# Designing a minibinder against 7,8-dihydroneopterin aldolase

The target is 7,8-dihydroneopterin aldolase from Eisenbacteria bacterium.

Target sequence: MDRMSLVNMVLFPRLGVTEWEKEGVNKVALDLDLYLDMEAAAREDRMSATVDYSEVYTRVQEVSKVRKYHLIESLTHDIVQTVFESFPQVVRVVARLRKKNLPFDANLDHVEVSLDRSR

Starting binder sequence: SREMVLREVEELLEENGRLIEELEKLAEELGDDLAKEKARGARKKYKHLKEIVKGEPSEEKLKRIKRKLNLNIEDVRDMIDFLRKQQ

Predicted starting complex, target first:
């Protein structure tokens, strides 16, 4: 199945955590895979036959700003849901959200949450 | 050595201060509430870490502070870049 990907999309959500120094606006990065049939758009060279990735970007940015999230899983969930609600052509979404600024001292680069959802 | 890590931390404190001030000014100029929130959080982390350094922490604690200061710098830089791309 055909796929459109937005790679390394930077977001600044409000995150609520137990440690005060990690609470607040924190950078996360998102990889977003959108699965849809792109045959008609590819054959006809027509924007109305595909998903507008600039609109996807805008909607994802909006969702990341709408409320405080305690879990990056919840933010990722809301991102997936807004894609399904706003882009009917998309039949499956894989969202990978990563956070580098962790609430504990650890020898790792980042934590990543991956949600894979089909309609 | 502790002395080497301390010098690196002091340099990072100076860089944090400059970049946070830049973000504060940009956030005010744009009237961007999210950017203002980020700047306040970044300054709070900076002040907290600066106070710990004044307490003459161990080399091990200085290394942890160094990592935290680097992350704070990266976040501030990324927000500045993000805001400038939207103009």
């Amino acid at each position: 199945m055909d796929r459109m990907s937005l790679v390394n999309m930077v977001l600044f959500p409000r995150l609520g955590v137990t440690e005060w120094e990690k609470e607040g606006v924190n950078k996360v990065a998102l990889d977003l895979d959108l699965y849809l049939d792109m045959e008609a758009a590819a054959r006809e060279d027509r924007m109305s036959a595909t998903v507008d990735y600039s609109e996807v970007y805008t909607r994802v940015q909006e969702v990341s700003k709408v409320r405080k999230y305690h879990l990056i899983e919840s933010l990722t969930h809301d991102i997936v849901q807004t894609v399904f609600e706003s882009f009917p052509q998309v039949v499956r979404v894989v969202a990978r959200l990563r956070k580098k600024n962790l609430p504990f001292d650890a020898n790792l680069d980042h934590v990543e949450v991956s949600l894979d959802r089909s309609r | 050595s502790r002395e080497m890590v301390l010098r690196e931390v002091e340099e990072l404190l100076e860089e944090n201060g400059r970049l946070i001030e830049e973000l504060e000014k940009l956030a005010e100029e744009l009237g961007d509430d999210l950017a203002k929130e980020k700047a306040r959080g970044a300054r709070k982390k900076y002040k907290h870490l600066k106070e710990i350094v004044k307490g003459e922490p161990s080399e091990e604690k200085l290394k942890r502070i160094k990592r935290k200061l680097n992350l704070n710098i990266e976040d501030v830089r990324d927000m500045i870049d993000f805001l400038r791309k939207q103009q």

All structures and outcomes described here are computed predictions that have not been checked by measurement.

## Helices 2 and 3 and a nearby loop

May I ask whether Lys68→Leu in the binder is bad news for binding? No, it is predicted to be neither good nor bad. Lys68, on helix 3, forms a salt bridge with the target's Glu21, while leucine makes no lasting contact. That bridge appears dispensable, and the starting design stays.

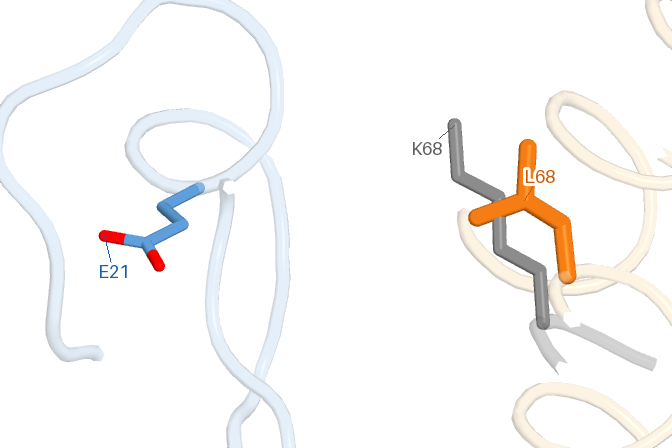
Lys68→Leu beside the target's Glu21, with the old side chain in gray, the new one in orange and the target's residues in blue. In every panel, a dashed line is a polar contact in that particular model; only those that persist from model to model count as bonds in the text.

Is the Glu37→Gln + Arg67→Tyr mutant a poorer binder than the best design so far? Yes, it is predicted to be poorer, and it is set aside. On helix 2, Gln37 lies against the target's Arg14 and Val25 but lacks the charge for glutamate's salt bridge to Arg14. On helix 3, Tyr67 gives up a bridge to the target's Asp105. Either loss could be responsible.

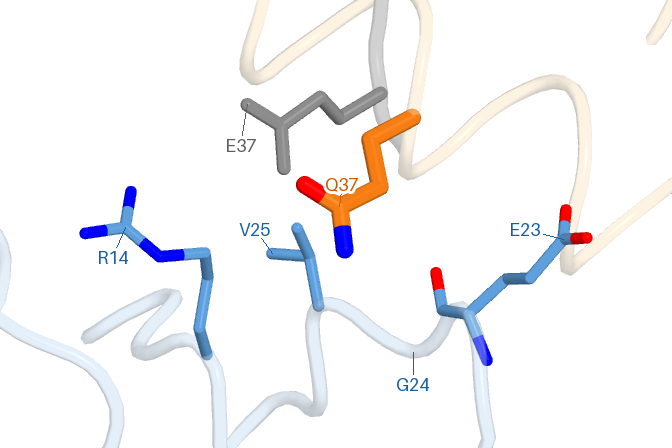
Glu37→Gln with the target's Arg14, Glu23, Gly24 and Val25.

Can you tell me whether Gly31→Asn improves or worsens binding? Neither; it looks neutral in the model and is not kept. Neither residue makes steady contact with the target from this loop position. The binder's nearby Leu34 loses touch with the target's Arg14 and Lys65, at no apparent cost.

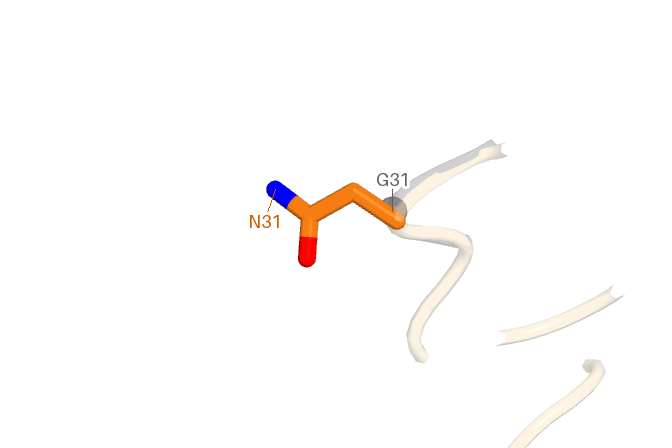
Gly31→Asn, with no target residue close enough to be drawn.

If you don't mind my asking, does Arg64→His reduce the binder's hold on the target? No, the predicted hold is unaffected. Arg64, on helix 3, rests against the target's Asp105 and pairs with its charge, whereas the shorter histidine finds no regular partner. This bridge also seems to add little, and Arg64 stays.

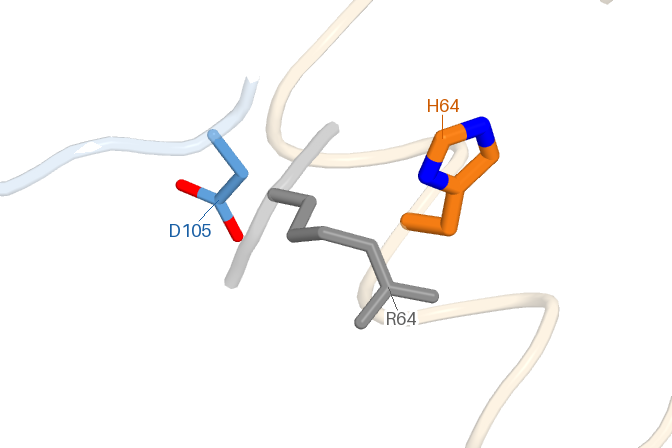
Arg64→His with the target's Asp105.

Following Glu37→Arg + Phe82→Leu, how does the binder compare with the best design so far? It is predicted to bind worse, so neither substitution is kept. Arg37 puts a positive charge beside the target's Arg14, where there was a salt bridge. On helix 3, Leu82 keeps phenylalanine's contact with the target's Phe12 but not with its Gln61. The binder's Glu74 also loses a bridge to the target's Lys100, while its Asp75 gains one to the target's Lys27. Repulsion and reduced packing are both plausible causes.

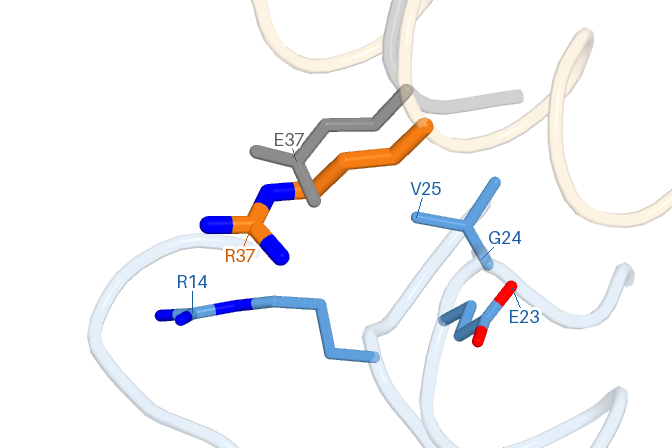
Glu37→Arg, from the double mutant, with the target's Arg14, Glu23, Gly24 and Val25.

I would like to ask whether Arg67→Gln is bad news for binding: is it? No, the prediction is neither good nor bad, and Arg67 stays. Glutamine drops the salt bridge to the target's Asp105 and leaves the other contacts intact. This suggests that Glu37→Gln was the costlier half of Glu37→Gln + Arg67→Tyr.

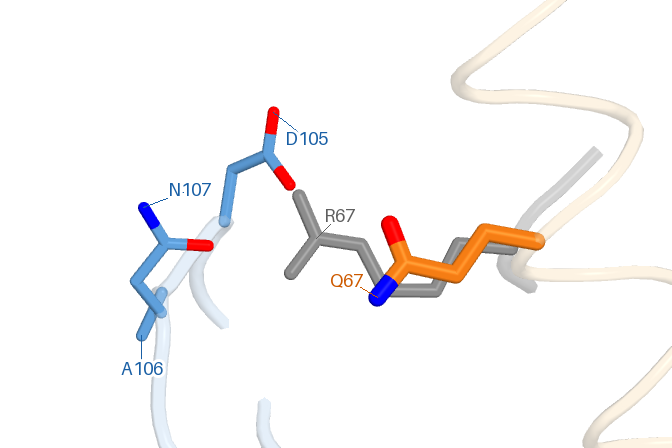
Arg67→Gln with the target's Asp105, Ala106 and Asn107.

Is the mutant with Glu37→Arg alone a poorer binder than the best design so far? Yes, it is predicted to be poorer. The model cannot settle on where this mutant sits, so its contacts are unknown. Every mutant lacking Glu37 has fared worse, which suggests that a negative charge opposite the target's Arg14 matters. Glu37 stays.

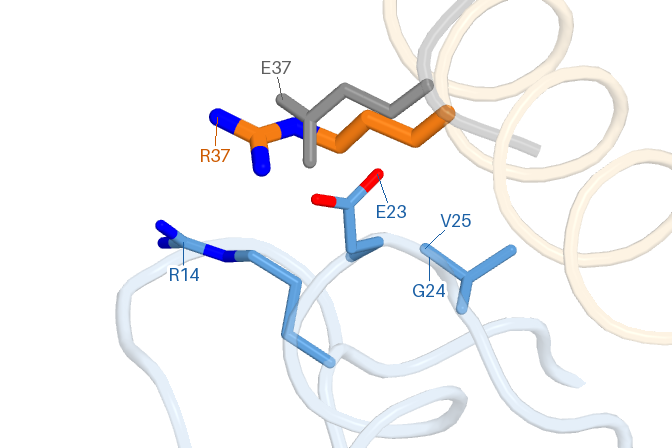
Glu37→Arg alone, with the target's Arg14, Glu23, Gly24 and Val25.

## Around the target's Phe12, Lys27 and Asp105

Can you tell me whether Met79→Val improves or worsens binding? It improves predicted binding, and this mutant becomes the best design so far. Met79, on helix 3, touches the target's Phe12, and the shorter, branched valine touches its Val25 as well.

The binder shifts, so that its Lys38 meets the target's Phe12 and hydrogen-bonds to the backbone of the neighboring Pro13, while its Lys45 bonds to the target's Asn101. Some contacts lapse, including the bridge from binder Glu74 to target Lys100. The gain may come as much from the new seating as from valine's own hydrophobic contacts.

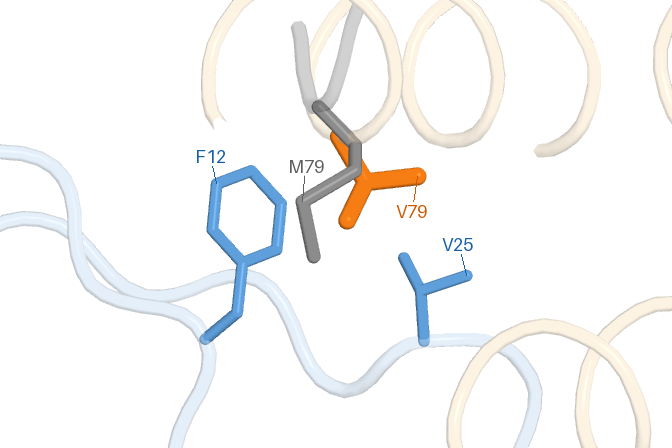
Met79→Val with the target's Phe12 and Val25.

I hope you don't mind my asking, but does Arg64→Met + Asp78→Asn reduce the binder's hold? Yes, the predicted hold is greatly reduced, and the pair is discarded. The substitutions remove the charges that link Arg64 to the target's Asp105 and Asp78, also on helix 3, to the target's Lys27. No reliable placement emerges for the mutant. Since histidine is tolerated at position 64, losing Asp78 is the likelier cause, though it is not tested alone.

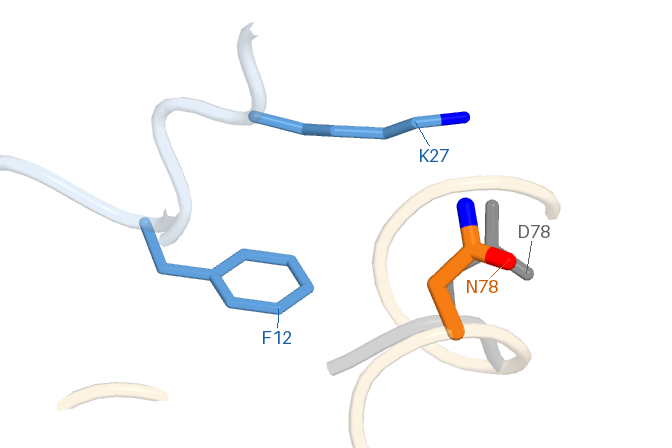
Asp78→Asn with the target's Phe12 and Lys27.

Following Arg67→Tyr alone, how does the binder compare with the best design so far? It is expected to bind comparably, and the substitution is not kept. Tyrosine only grazes the target's Lys100 and gives up the bridge to its Asp105, which the binder's Lys61 takes over. This again points to position 37 as the trouble in Glu37→Gln + Arg67→Tyr.

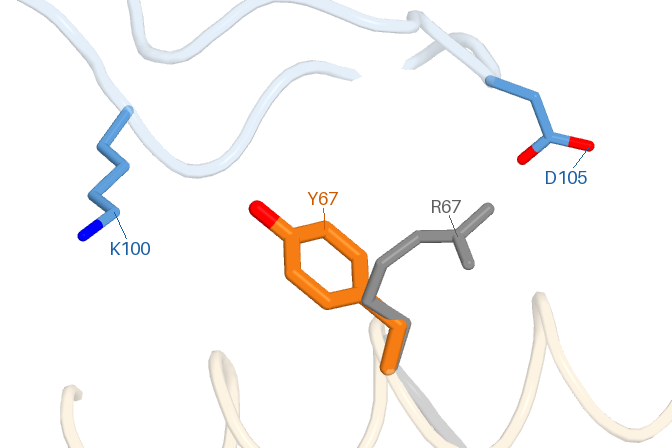
Arg67→Tyr with the target's Lys100 and Asp105.

May I ask whether Leu34→Tyr is bad news for binding? No, it is predicted to be good news, and Tyr34 joins Val79 in the best design so far. On helix 2, tyrosine keeps leucine's packing against the target's Arg14 and Lys65 and adds a hydrogen bond to the backbone of its Phe12. A ring tipped with a hydroxyl can do both jobs, which probably explains the gain, even though the binder's Asp75 loses a bridge to the target's Lys27.

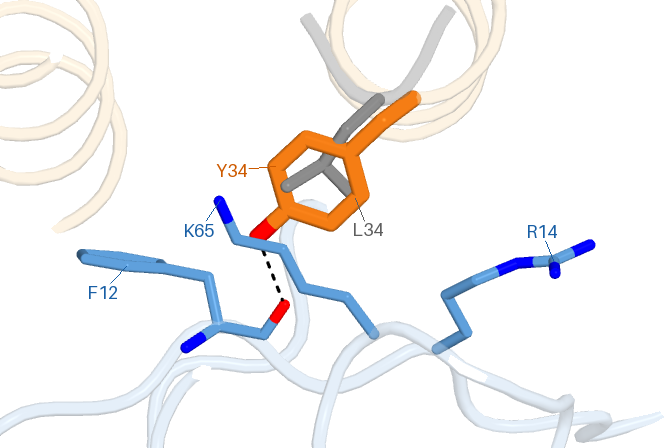
Leu34→Tyr with the target's Phe12, Arg14 and Lys65.

Is the Ala42→Ser + Asp78→Tyr mutant a poorer binder than the best design so far? Yes, it is predicted to be far poorer, and it is dropped. Ala42, on helix 2, brushes the target's Gly24 and Val25, but serine makes no lasting contact. Tyr78 lies against the target's Val10 and Phe12 and forfeits the salt bridge to its Lys27.

The binder also moves, and its Lys38 loses hydrogen bonds to the target's backbone at Phe12, Pro13 and Val25. Added bulk seems a poor replacement for the charge of Asp78, although Ser42 may share the blame.

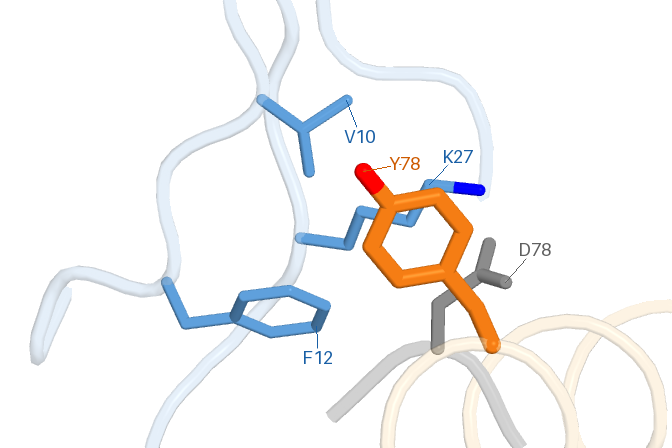
Asp78→Tyr with the target's Val10, Phe12 and Lys27.

## Around the target's Trp20, Val25 and Asn101

Can you tell me whether His48→Glu improves or worsens binding? Neither; it looks neutral in the model, so the best design so far is unchanged. His48, on helix 2, leans on the target's Trp20. Glutamate loses that contact and sits near the like charge of the target's Glu23, while the binder's Lys45 lets go of the target's Gly24 and Asn101. The contacts do not explain why this costs nothing.

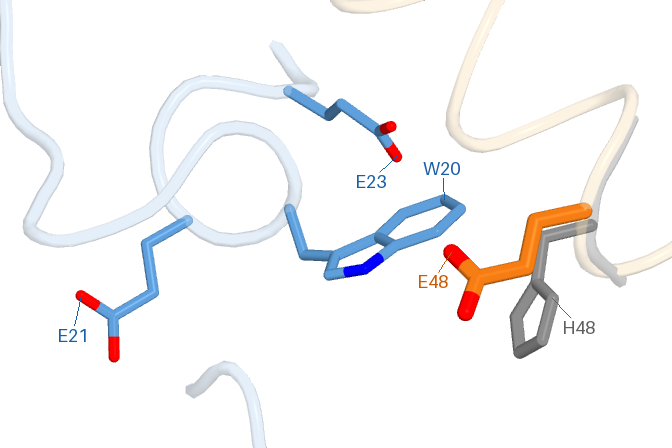
His48→Glu with the target's Trp20, Glu21 and Glu23.

Does Leu71→His, if I may ask, reduce the binder's hold? Yes, the predicted hold is reduced, and Leu71 stays. From helix 3, leucine nestles against the target's Lys100 and Asn101, whereas histidine only skims Asn101. The binder's Lys68 also loses its hydrogen bond to that asparagine. A flat, polar ring seems to fit here less well than leucine, and new contacts with the target's Glu23 and Lys27 apparently do not compensate.

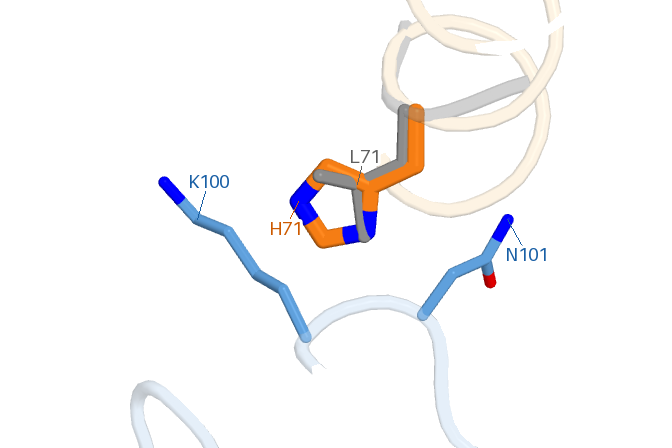
Leu71→His with the target's Lys100 and Asn101.

Following His48→Glu + Val79→Met, how does the binder compare with the best design so far? It is predicted to bind better, and both substitutions are carried forward. This time Glu48 both touches the target's Trp20 and hydrogen-bonds to it, as a carboxylate can with an indole NH. The restored Met79 keeps valine's contacts with the target's Phe12 and Val25.

The binder's Lys45 leaves the target's Gly24 and Asn101 to lie along its Trp20 and bond to the backbone there, and binder Lys38 gains a bond to the backbone of target Gly24. Glu48 alone is neutral, and valine outdoes methionine in an earlier setting, so the benefit seems to depend on the combination.

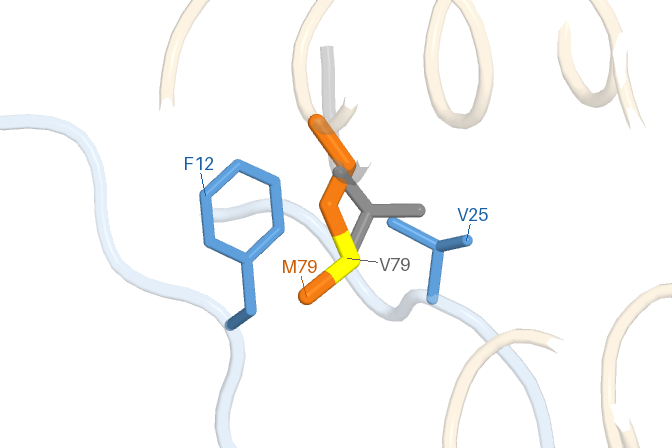
Val79→Met with the target's Phe12 and Val25.

May I ask whether Glu48→Asn + Leu71→Lys is bad news for binding? Yes, it is predicted to be very bad news, and neither is kept. Asn48 bonds to the target's Glu23 instead of its Trp20, and the binder's Lys45 loses its bond to that tryptophan's backbone. Lys71 loses contact with the target's Asn101 but still touches its Lys100, which is also positive. The bridge from binder Lys44 to target Glu23 disappears too. Either substitution, or both, could account for the drop.

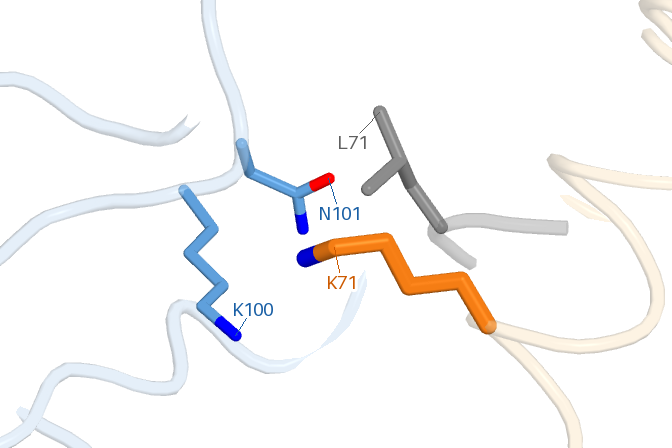
Leu71→Lys with the target's Lys100 and Asn101.

## The interface as a whole

The best design overall differs from the start by Leu34→Tyr + His48→Glu, with position 79 back at methionine. It is predicted to bind far better than the starting design, and its interface is modelled with confidence.

Final binder sequence: SREMVLREVEELLEENGRLIEELEKLAEELGDDYAKEKARGARKKYKELKEIVKGEPSEEKLKRIKRKLNLNIEDVRDMIDFLRKQQ

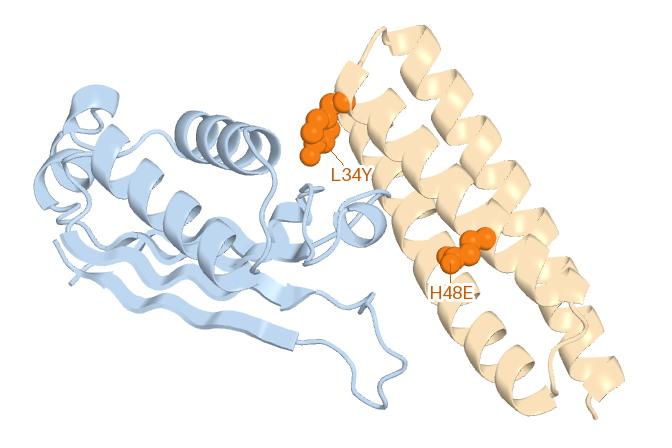
The final complex, with the target in pale blue, the binder in pale orange and the side chains from Leu34→Tyr + His48→Glu as orange spheres.

What does this target want from a binder? On helix 2, the predictions favor tyrosine at 34, which combines packing with a hydrogen bond to the target's backbone, and an acidic residue at 37 facing the target's Arg14. They favor glutamate at 48 against the target's Trp20 when the binder also has Met79. The binder's Lys38 and Lys45 bond to the target's backbone, though neither is tested by substitution.

On helix 3, the predictions favor leucine at 71 against the target's Lys100 and Asn101, and probably aspartate at 78 opposite its Lys27. Hydrophobic side chains at 79 and 82 cover the target's Phe12, with the choice of valine or methionine at 79 depending on the rest of the design. The binder's basic residues at 64, 67 and 68 each look replaceable.

The predictions argue against removing or reversing the negative charge at 37 and against polar or charged replacements at 71. On the evidence of double mutants only, they also argue against giving up the acid at 78.